# Nanobody design against a bacterial cold shock domain-containing protein

The target was a bacterial cold shock domain-containing protein.

Target sequence: MATGTIKKLVGDRGFGFIQTEDGSDIFFHRSQVEGDAFDTLREGQTVSYEKGTDPRRGKPQAEKVSPA

Starting nanobody, numbered sequentially rather than by an antibody scheme: QVQLQESGGGLVQAGGSLRLSCAASGRGLDDYSMGWFRKAPGKEREFVAAISWYGDETYYADSVKGRFAFSRDNAKNTVYLQMNSLKPEDTAVYYCVAIDMYTIRYGDESKVDYWGQGTQVTVSS

A model of the two together, with the target as the first chain:
């Protein structure tokens, strides 16, 4: 379980980016947000997440995203 | 698979303008942020500008902000860099790039998925 800060939300397309503690970015899709809560998220908000991999692209993504 | 072709480079006097174009072939540009990098002799390649894949948000290096304007025409699979008030320091090979949709760190070359061949821009004093 990791913690980061929401850096960018693209609400009309259903995804965002979390700034990790080491200063990098990780992508997440709204389907990875716990409890259908994507629309309650705000830029600057601290969230918890797990590091996963998008199996279609083989690239990192955040999973199980929730408010910290 | 994306192939990028730049055009519009050339020789221009200081204070002049050029418009660079970058046409994509293969798959469309909808899944890529697009950008421009430039390489001048004796200098490291540097970020110039980017336009987000999820909108028309544009980003510029400080050295070109206010002088360059980046735009996208998804119907033509083409992006444009309007370069105004050109200076000799802008002389470089300009590369169109397609940037990984999973990052918003547009100046990170390791996140570039595709590079164009480059077009020479020369600004004379």
């Amino acid at each position: 379980m990791a913690t980061g800060t929401i850096k960018k939300l693209v609400g009309d397309r259903g995804f965002g980016f979390i700034q990790t503690e080491d200063g990098s970015d990780i992508f997440f899709h709204r389907s990875q947000v716990e409890g259908d809560a994507f629309d309650t998220l705000r830029e600057g908000q601290t969230v918890s997440y797990e590091k996963g991999t998008d199996p279609r692209r083989g690239k990192p993504q955040a999973e199980k995203v929730s408010p910290a | 698979q994306v192939q990028l072709q730049e055009s519009g480079g050339g020789l221009v006097q200081a204070g002049g303008s050029l418009r660079l174009s970058c046409a994509a072939s293969g798959r469309g540009l909808d899944d890529y942020s697009m950008g421009w990098f430039r390489k001048a002799p004796g200098k490291e390649r540097e970020f110039v500008a980017a336009i987000s894949w999820y909108g028309d948000e544009t980003y510029y290096a400080d050295s070109v902000k206010g002088r360059f304007a980046f735009s996208r025409d998804n119907a033509k699979n083409t992006v444009y860099l309007q370069m105004n008030s050109l200076k000799p320091e802008d002389t470089a090979v300009y590369y169109c790039v397609a940037i990984d949709m999973y990052t918003i760190r547009y100046g990170d070359e390791s996140k570039v998925d595709y590079w164009g061949q480059g077009t020479q821009v020369t600004v004379s004093s």

All structures and binding effects described here came from computation, not from measurement.

## 1. Y102Q/I104W/D113V

The starting binder was changed by Y102Q/I104W/D113V, and predicted binding was impaired. In CDR3, Y102 had rested against target F27, R57 and K59 and hydrogen-bonded to target D54. Binder I104 had met target K7 and F17, while binder D113 had formed a salt bridge with target K59. The variant could not be placed reliably, so blaming the lost ring, added bulk or missing charge remained an inference.

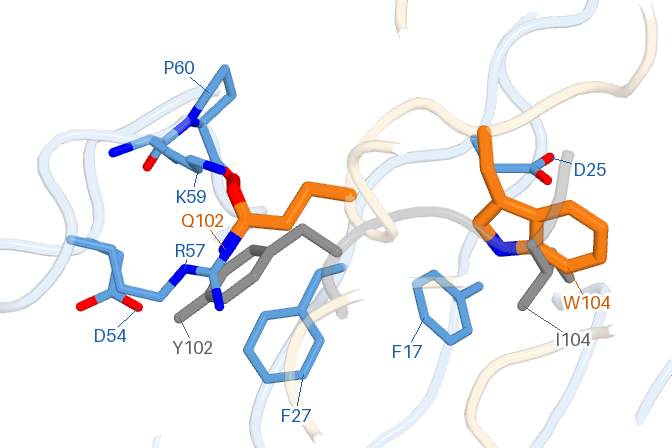
Y102Q/I104W near target F17, F27, D54, R57 and K59, with old side chains in gray, new ones in orange and target residues in blue. These views use one predicted model apiece and draw its polar contacts as dashes; a bond that most other predictions lack is treated as absent in the text.

## 2. W53Y/Y54T/Y102P

The binder with W53Y/Y54T/Y102P was expected to bind less avidly than the current lead, still the starting design. In CDR2, W53 had touched target F15, and Y54 had covered target K8, V10, F15 and F17. No dependable complex emerged. Threonine and proline offered much less surface than the tyrosines they replaced, and proline may also have distorted CDR3.

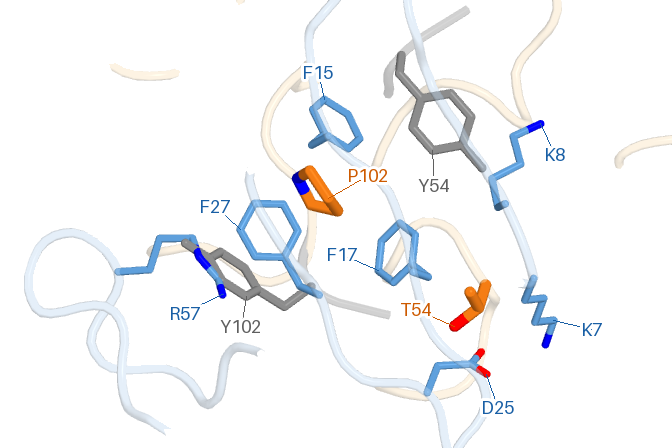
Y102P and Y54T with target K8, F15, F17, F27 and R57.

## 3. Y102E/T103I/I104L

Y102E/T103I/I104L was evaluated for its effect on binding, and the computed call was unfavorable. Binder T103 had only grazed target F17 and D25, whereas both its CDR3 neighbors had packed against the target. The new binding arrangement was uncertain. Glutamate could in principle complement target R57 and K59, but it could not supply an aromatic face for target F27.

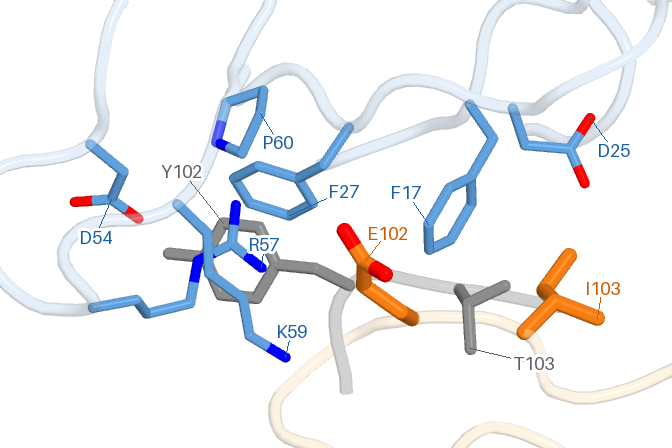
Y102E/T103I with target F17, D25, F27, R57 and K59.

## 4. Y54W/D100Y/D113W

Changing the binder by Y54W/D100Y/D113W led to a predicted impairment of binding. The CDR3 aspartates D100 and D113 had each formed a salt bridge with target K59, and their aromatic replacements carried no charge. Y54W enlarged the CDR2 ring that had lain over target V10, F15 and F17. With no trustworthy model of the complex, these effects could not be separated.

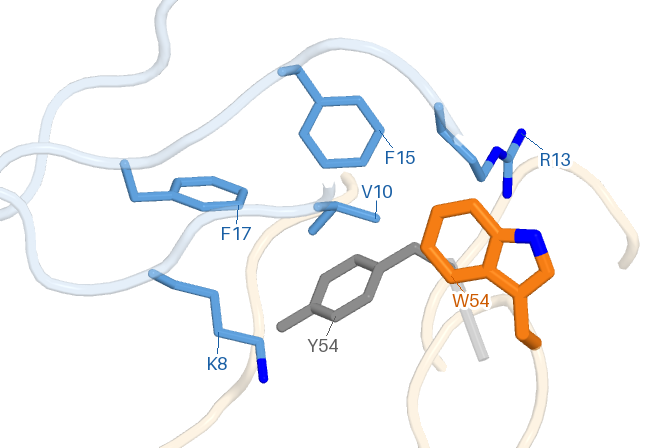
Y54W laid onto the earlier design's pose, beside target K8, V10, F15 and F17.

## 5. W53L/Y54W/I104L

With W53L/Y54W/I104L, the binder was predicted to bind more avidly than the current lead, and it took over that role. Binder L53 kept the contact with target F15, and W54 covered target K8, V10, F15 and F17 as tyrosine had. Binder L104 retained target K7 and F17 and also reached target D25, against which binder R105 stopped packing.

Elsewhere, target R13 gained a backbone hydrogen bond with binder D30 and a salt bridge with binder D31, and binder M101 settled against target F15. A smaller residue at 53 beside a broader ring at 54 may have fitted this nonpolar patch better, although no substitution was tested alone.

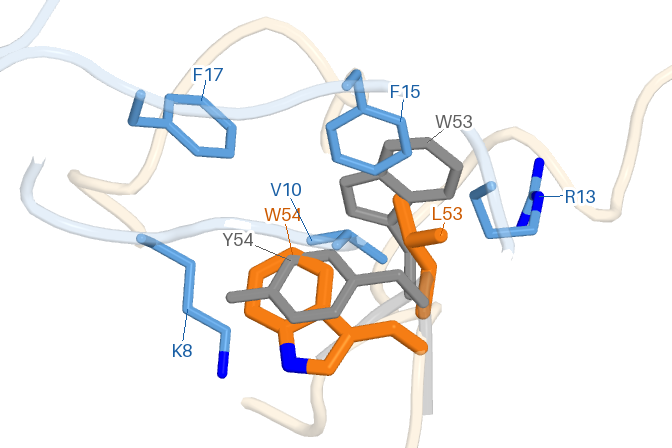
W53L/Y54W with target K8, V10, R13, F15 and F17.

## 6. L29I/S33T/D100L

L29I/S33T/D100L was assessed for binding, and the prediction was strongly unfavorable. Neither L29 nor S33 in CDR1 had made lasting contact with the target, while binder D100 had both packed and paired its charge with target K59. The variant found no convincing orientation. Losing that salt bridge was one possible cause, and a change in CDR1 shape from the β-branched replacements was another.

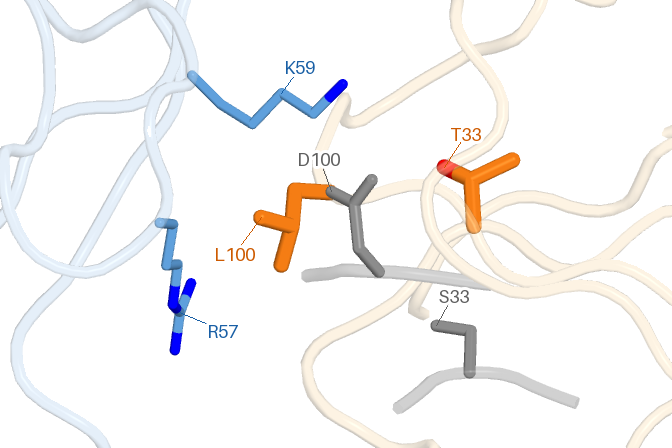
D100L and S33T with target R57 and K59.

## 7. D30S/D56G/K111E

The binder was altered by D30S/D56G/K111E, and a large impairment in computed binding followed. Binder D30 had made a backbone hydrogen bond to target R13, but D56 in CDR2 and K111 in CDR3 had lacked any steady target partner. The variant's placement was unresolved, and the earlier contacts did not explain so large a loss.

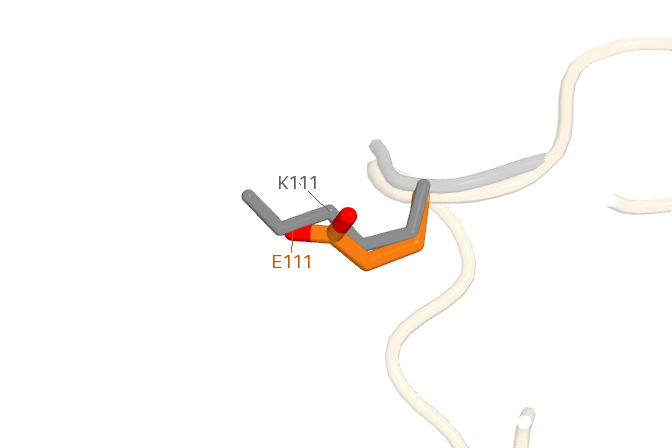
K111E laid onto the earlier design's pose, with no target residue close enough to be drawn.

## 8. S52T/G107R

The binder carrying S52T/G107R was expected to bind more avidly than the current lead, and both substitutions were carried forward. Neither position 52 in CDR2 nor position 107 in CDR3 touched the target consistently, before or after. Contacts therefore did not account for the gain. An indirect effect on loop shape was conceivable, since both new residues allowed less backbone freedom.

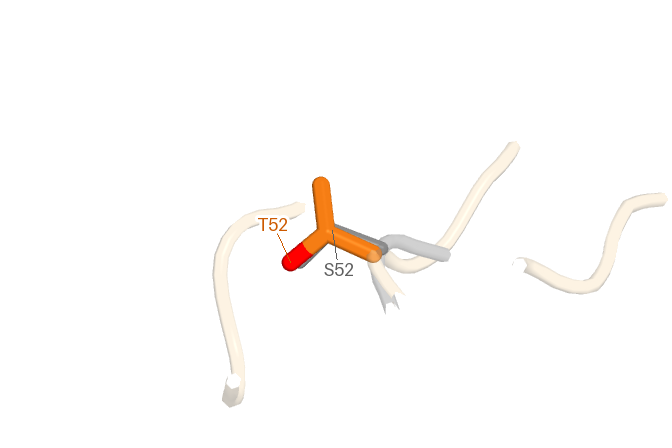
S52T, with no target residue near enough to be shown.

## 9. Y102N/T103K/L104I

Y102N/T103K/L104I was evaluated against the target, and the modelled effect on binding was highly unfavorable. Binder Y102 had sat among target F27, D54, R57 and K59, and binder L104 had lain against target K7, F17 and D25. No reliable bound structure was obtained. Asparagine could still hydrogen-bond but lacked the reach and ring of tyrosine, and the added lysine or the different branching of isoleucine may also have hurt.

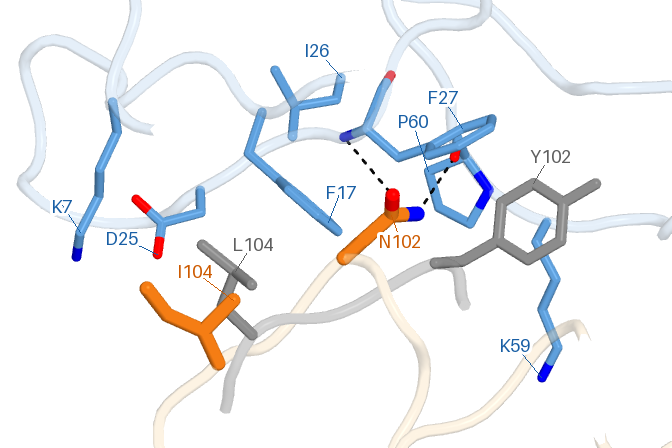
Y102N/L104I with target K7, F17, D25, F27 and K59.

## 10. D30S/S33T/D100L

The binder was changed by D30S/S33T/D100L, and predicted binding was enhanced, making this variant the current lead. Binder S30 preserved the backbone hydrogen bond to target R13, and T33 still had no steady target contact. Binder L100 gave up the salt bridge and instead packed against target R57 and K59, plausibly along the nonpolar stems of their side chains.

All three substitutions had appeared in variants 6 or 7, which fared far worse. That cast suspicion on their companions there, L29I and D56G/K111E, although the lead had since acquired S52T/G107R as well.

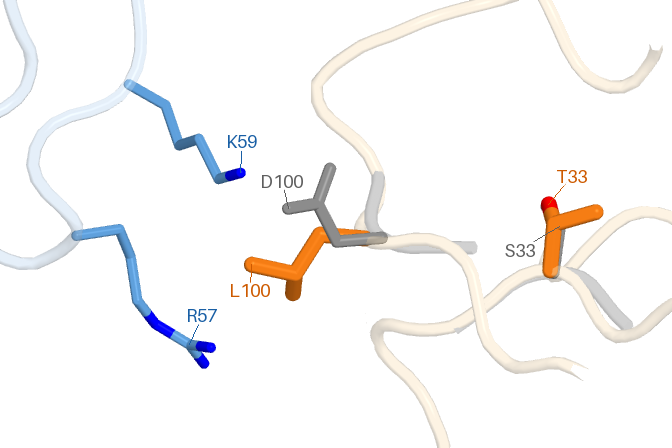
D100L and S33T with target R57 and K59.

## 11. D31E/Y32D/W54Y

The binder with D31E/Y32D/W54Y was predicted to bind far less avidly than the current lead. In CDR1, D31 had formed salt bridges with target R13 and R57, and Y32 had hydrogen-bonded to target R57. The new contacts could not be established. Extra negative charge near these arginines was apparently not enough, perhaps because side-chain geometry mattered or because the smaller CDR2 ring covered less of target F15 and F17.

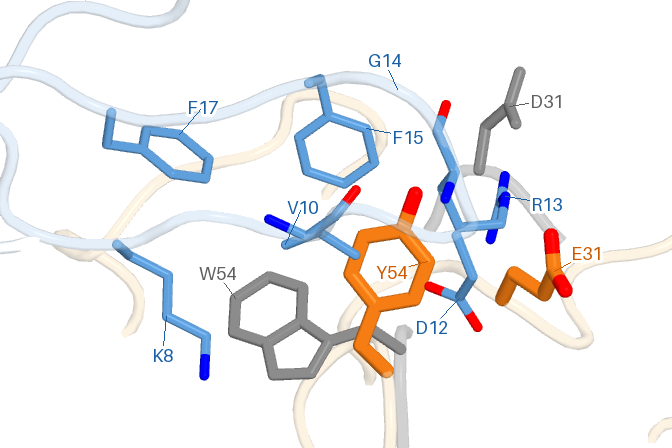
W54Y and D31E laid onto the earlier design's pose, beside target K8, V10, R13, F15 and F17.

## 12. L100R/L104I/D113S

L100R/L104I/D113S was examined for its effect on binding, and the computed call was strongly unfavorable. Binder L100 had leaned on target R57 and K59, with binder D113 balancing the charge of that lysine. Although the complex was too uncertain to interpret, adding an arginine while removing an aspartate probably made this basic region repulsive. L104I also reshaped the side chain that had met target K7, F17 and D25.

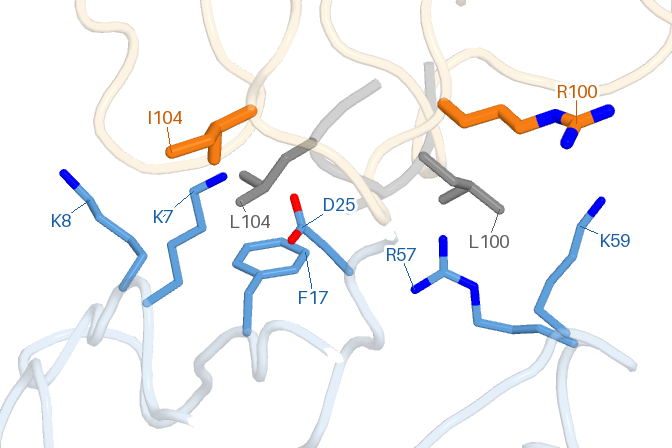
L100R/L104I with target K7, F17, D25, R57 and K59.

## 13. W54L/Y102F/R105P

Introducing W54L/Y102F/R105P severely impaired the binder's predicted binding. No credible binding mode emerged. Leucine removed the broad CDR2 ring that had covered target K8, V10, F15 and F17, and phenylalanine lacked the hydroxyl that presumably bonded to target D54. Binder R105 had only brushed target S24 and D25, but a proline there could have bent CDR3.

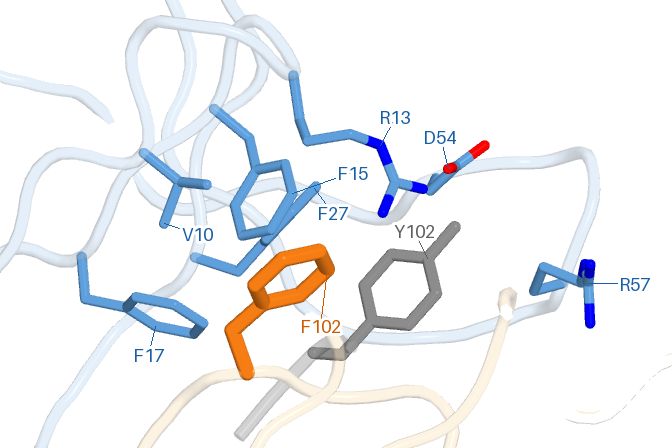
Y102F laid onto the earlier design's pose, with target F15, F17, F27, D54 and R57.

## 14. D31Y/M101Y/Y102W

The binder bearing D31Y/M101Y/Y102W was expected to bind much less avidly than the current lead. D31Y removed the charge that had paired with target R13 and R57. Binder M101 had fitted against target F15 and F27, and enlarging both it and its neighbor Y102 may have crowded that surface. This remained conjecture, because the variant had no well-defined position on the target.

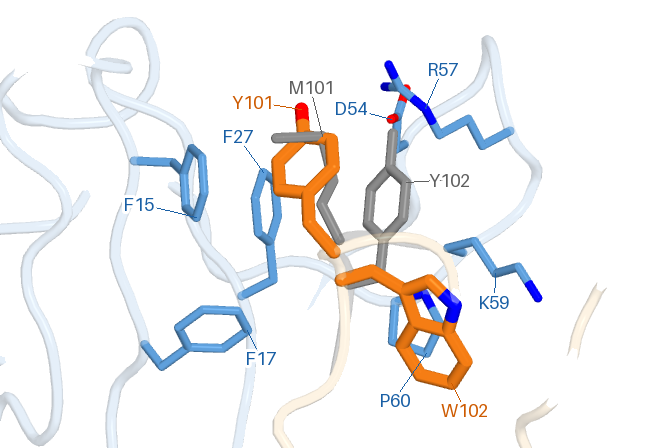
M101Y/Y102W with target F15, F27, D54, R57 and K59.

## 15. S30A/Y102Q/L104F

S30A/Y102Q/L104F was evaluated for binding, and the prediction was markedly unfavorable. The bound geometry stayed in doubt. Alanine could in principle have kept the backbone hydrogen bond from binder position 30 to target R13. Likelier causes were the loss of the tyrosine ring beside target F27, or a phenylalanine too bulky for the site formed by target K7, F17 and D25.

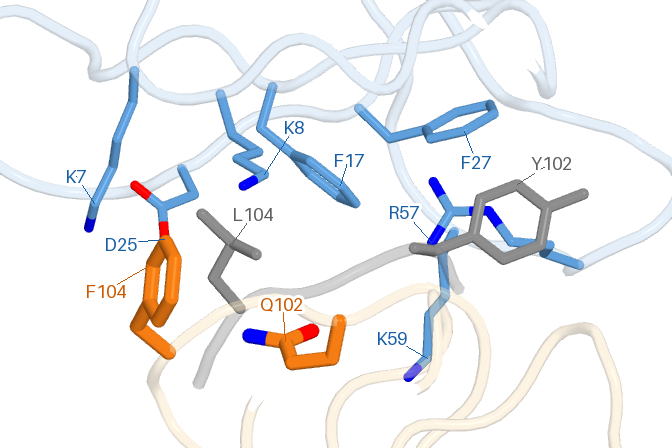
Y102Q/L104F with target K7, F17, D25, F27, R57 and K59.

## 16. L100F/M101V/R105F

The binder was modified by L100F/M101V/R105F, and the modelled result was a large impairment of binding. Binder F100 touched target R57 but no longer K59. Binder V101 kept the contacts with target F15 and F27, and binder F105 packed against target S24 and D25, which arginine had only skimmed.

In CDR1, D31 lost its salt bridge with target R57, and binder R27 came close to that same positive residue. Poorer charge pairing and the lost lysine contact may have outweighed the added packing.

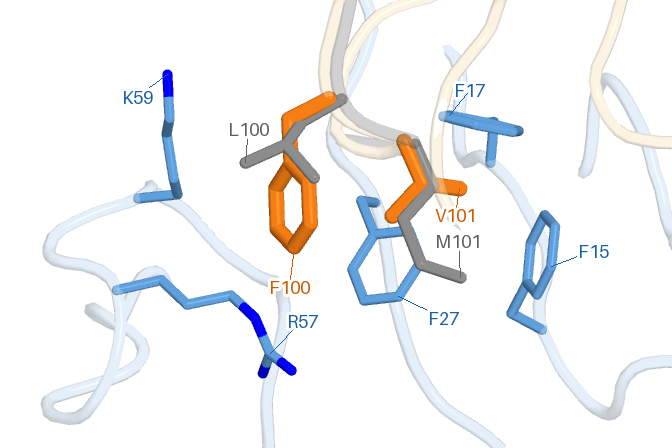
L100F/M101V with target F15, F27, R57 and K59.

## 17. W54Y/L100D/D113S

With W54Y/L100D/D113S, the binder was predicted to bind far less avidly than the current lead. Binder Y54 held target K8 and V10 but lost F15 and F17. Binder D100 regained a salt bridge with target K59 at the cost of leucine's packing, while D113S removed the existing bridge to that lysine. Binder D31 also lost its pairing with target R57, and binder Y102 stopped packing against target D54.

Tyrosine at binder position 54 had reached both phenylalanines in the starting design, so a wider shift of the interface seemed likelier than an effect of ring size alone.

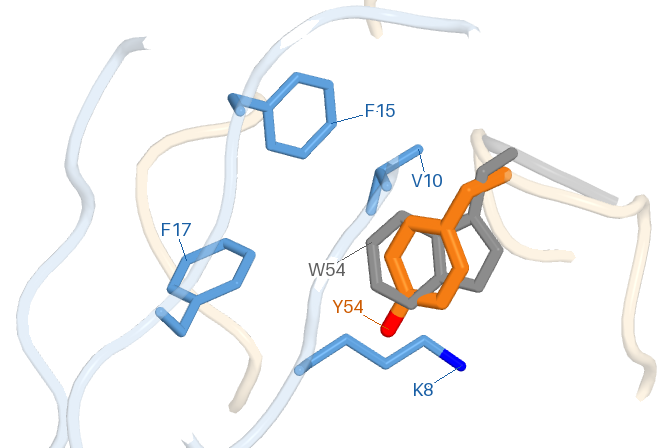
W54Y with target K8, V10, F15 and F17.

## Final design and the target's preferences

Variant 10 was the best overall, combining D30S/S33T/S52T/W53L/Y54W/D100L/I104L/G107R. It was predicted to bind far better than the starting design, and its interface was modelled with moderate confidence.

Final sequence: QVQLQESGGGLVQAGGSLRLSCAASGRGLSDYTMGWFRKAPGKEREFVAAITLWGDETYYADSVKGRFAFSRDNAKNTVYLQMNSLKPEDTAVYYCVAILMYTLRYRDESKVDYWGQGTQVTVSS

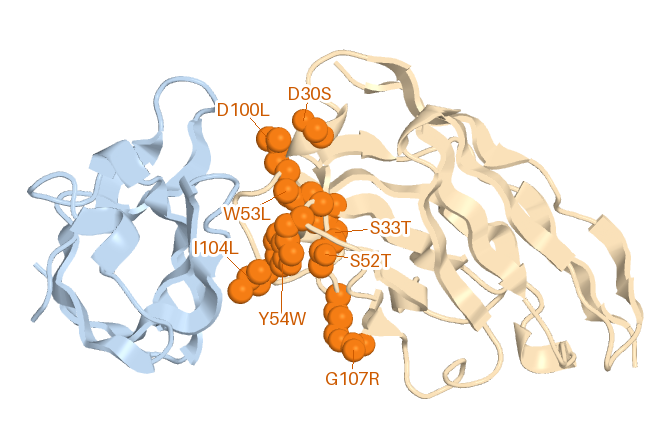
The whole final complex, with the target in pale blue, the binder in pale orange and side chains that differ from the start as orange spheres.

The predictions favored nonpolar cover for the exposed aromatic residues on the target's strands, F15, F17 and F27. The binder supplied it with leucine at 53, a broad tryptophan at 54, a flexible methionine at 101 and leucine at 104. Tyrosine at binder position 102 added both a ring against target F27 and a hydrogen bond to target D54, and every variant that replaced it fared worse.

Around this patch, the predictions favored acidic partners for the target's basic residues: binder D31 for target R13 and R57, binder D113 for target K59, and binder E57, which was never varied, for target K8. Hydrogen bonds from binder Y32 and the backbone at 30 supported these pairs. At binder position 100, leucine packing against target R57 and K59 suited the final design.

Because substitutions always came in groups, these single-position preferences were inferences. On that basis, the predictions argued against replacing binder Y102, shrinking W54, swapping L104 for isoleucine or phenylalanine, removing the charge of D31 or D113, or bringing positive charge near target R57 and K59.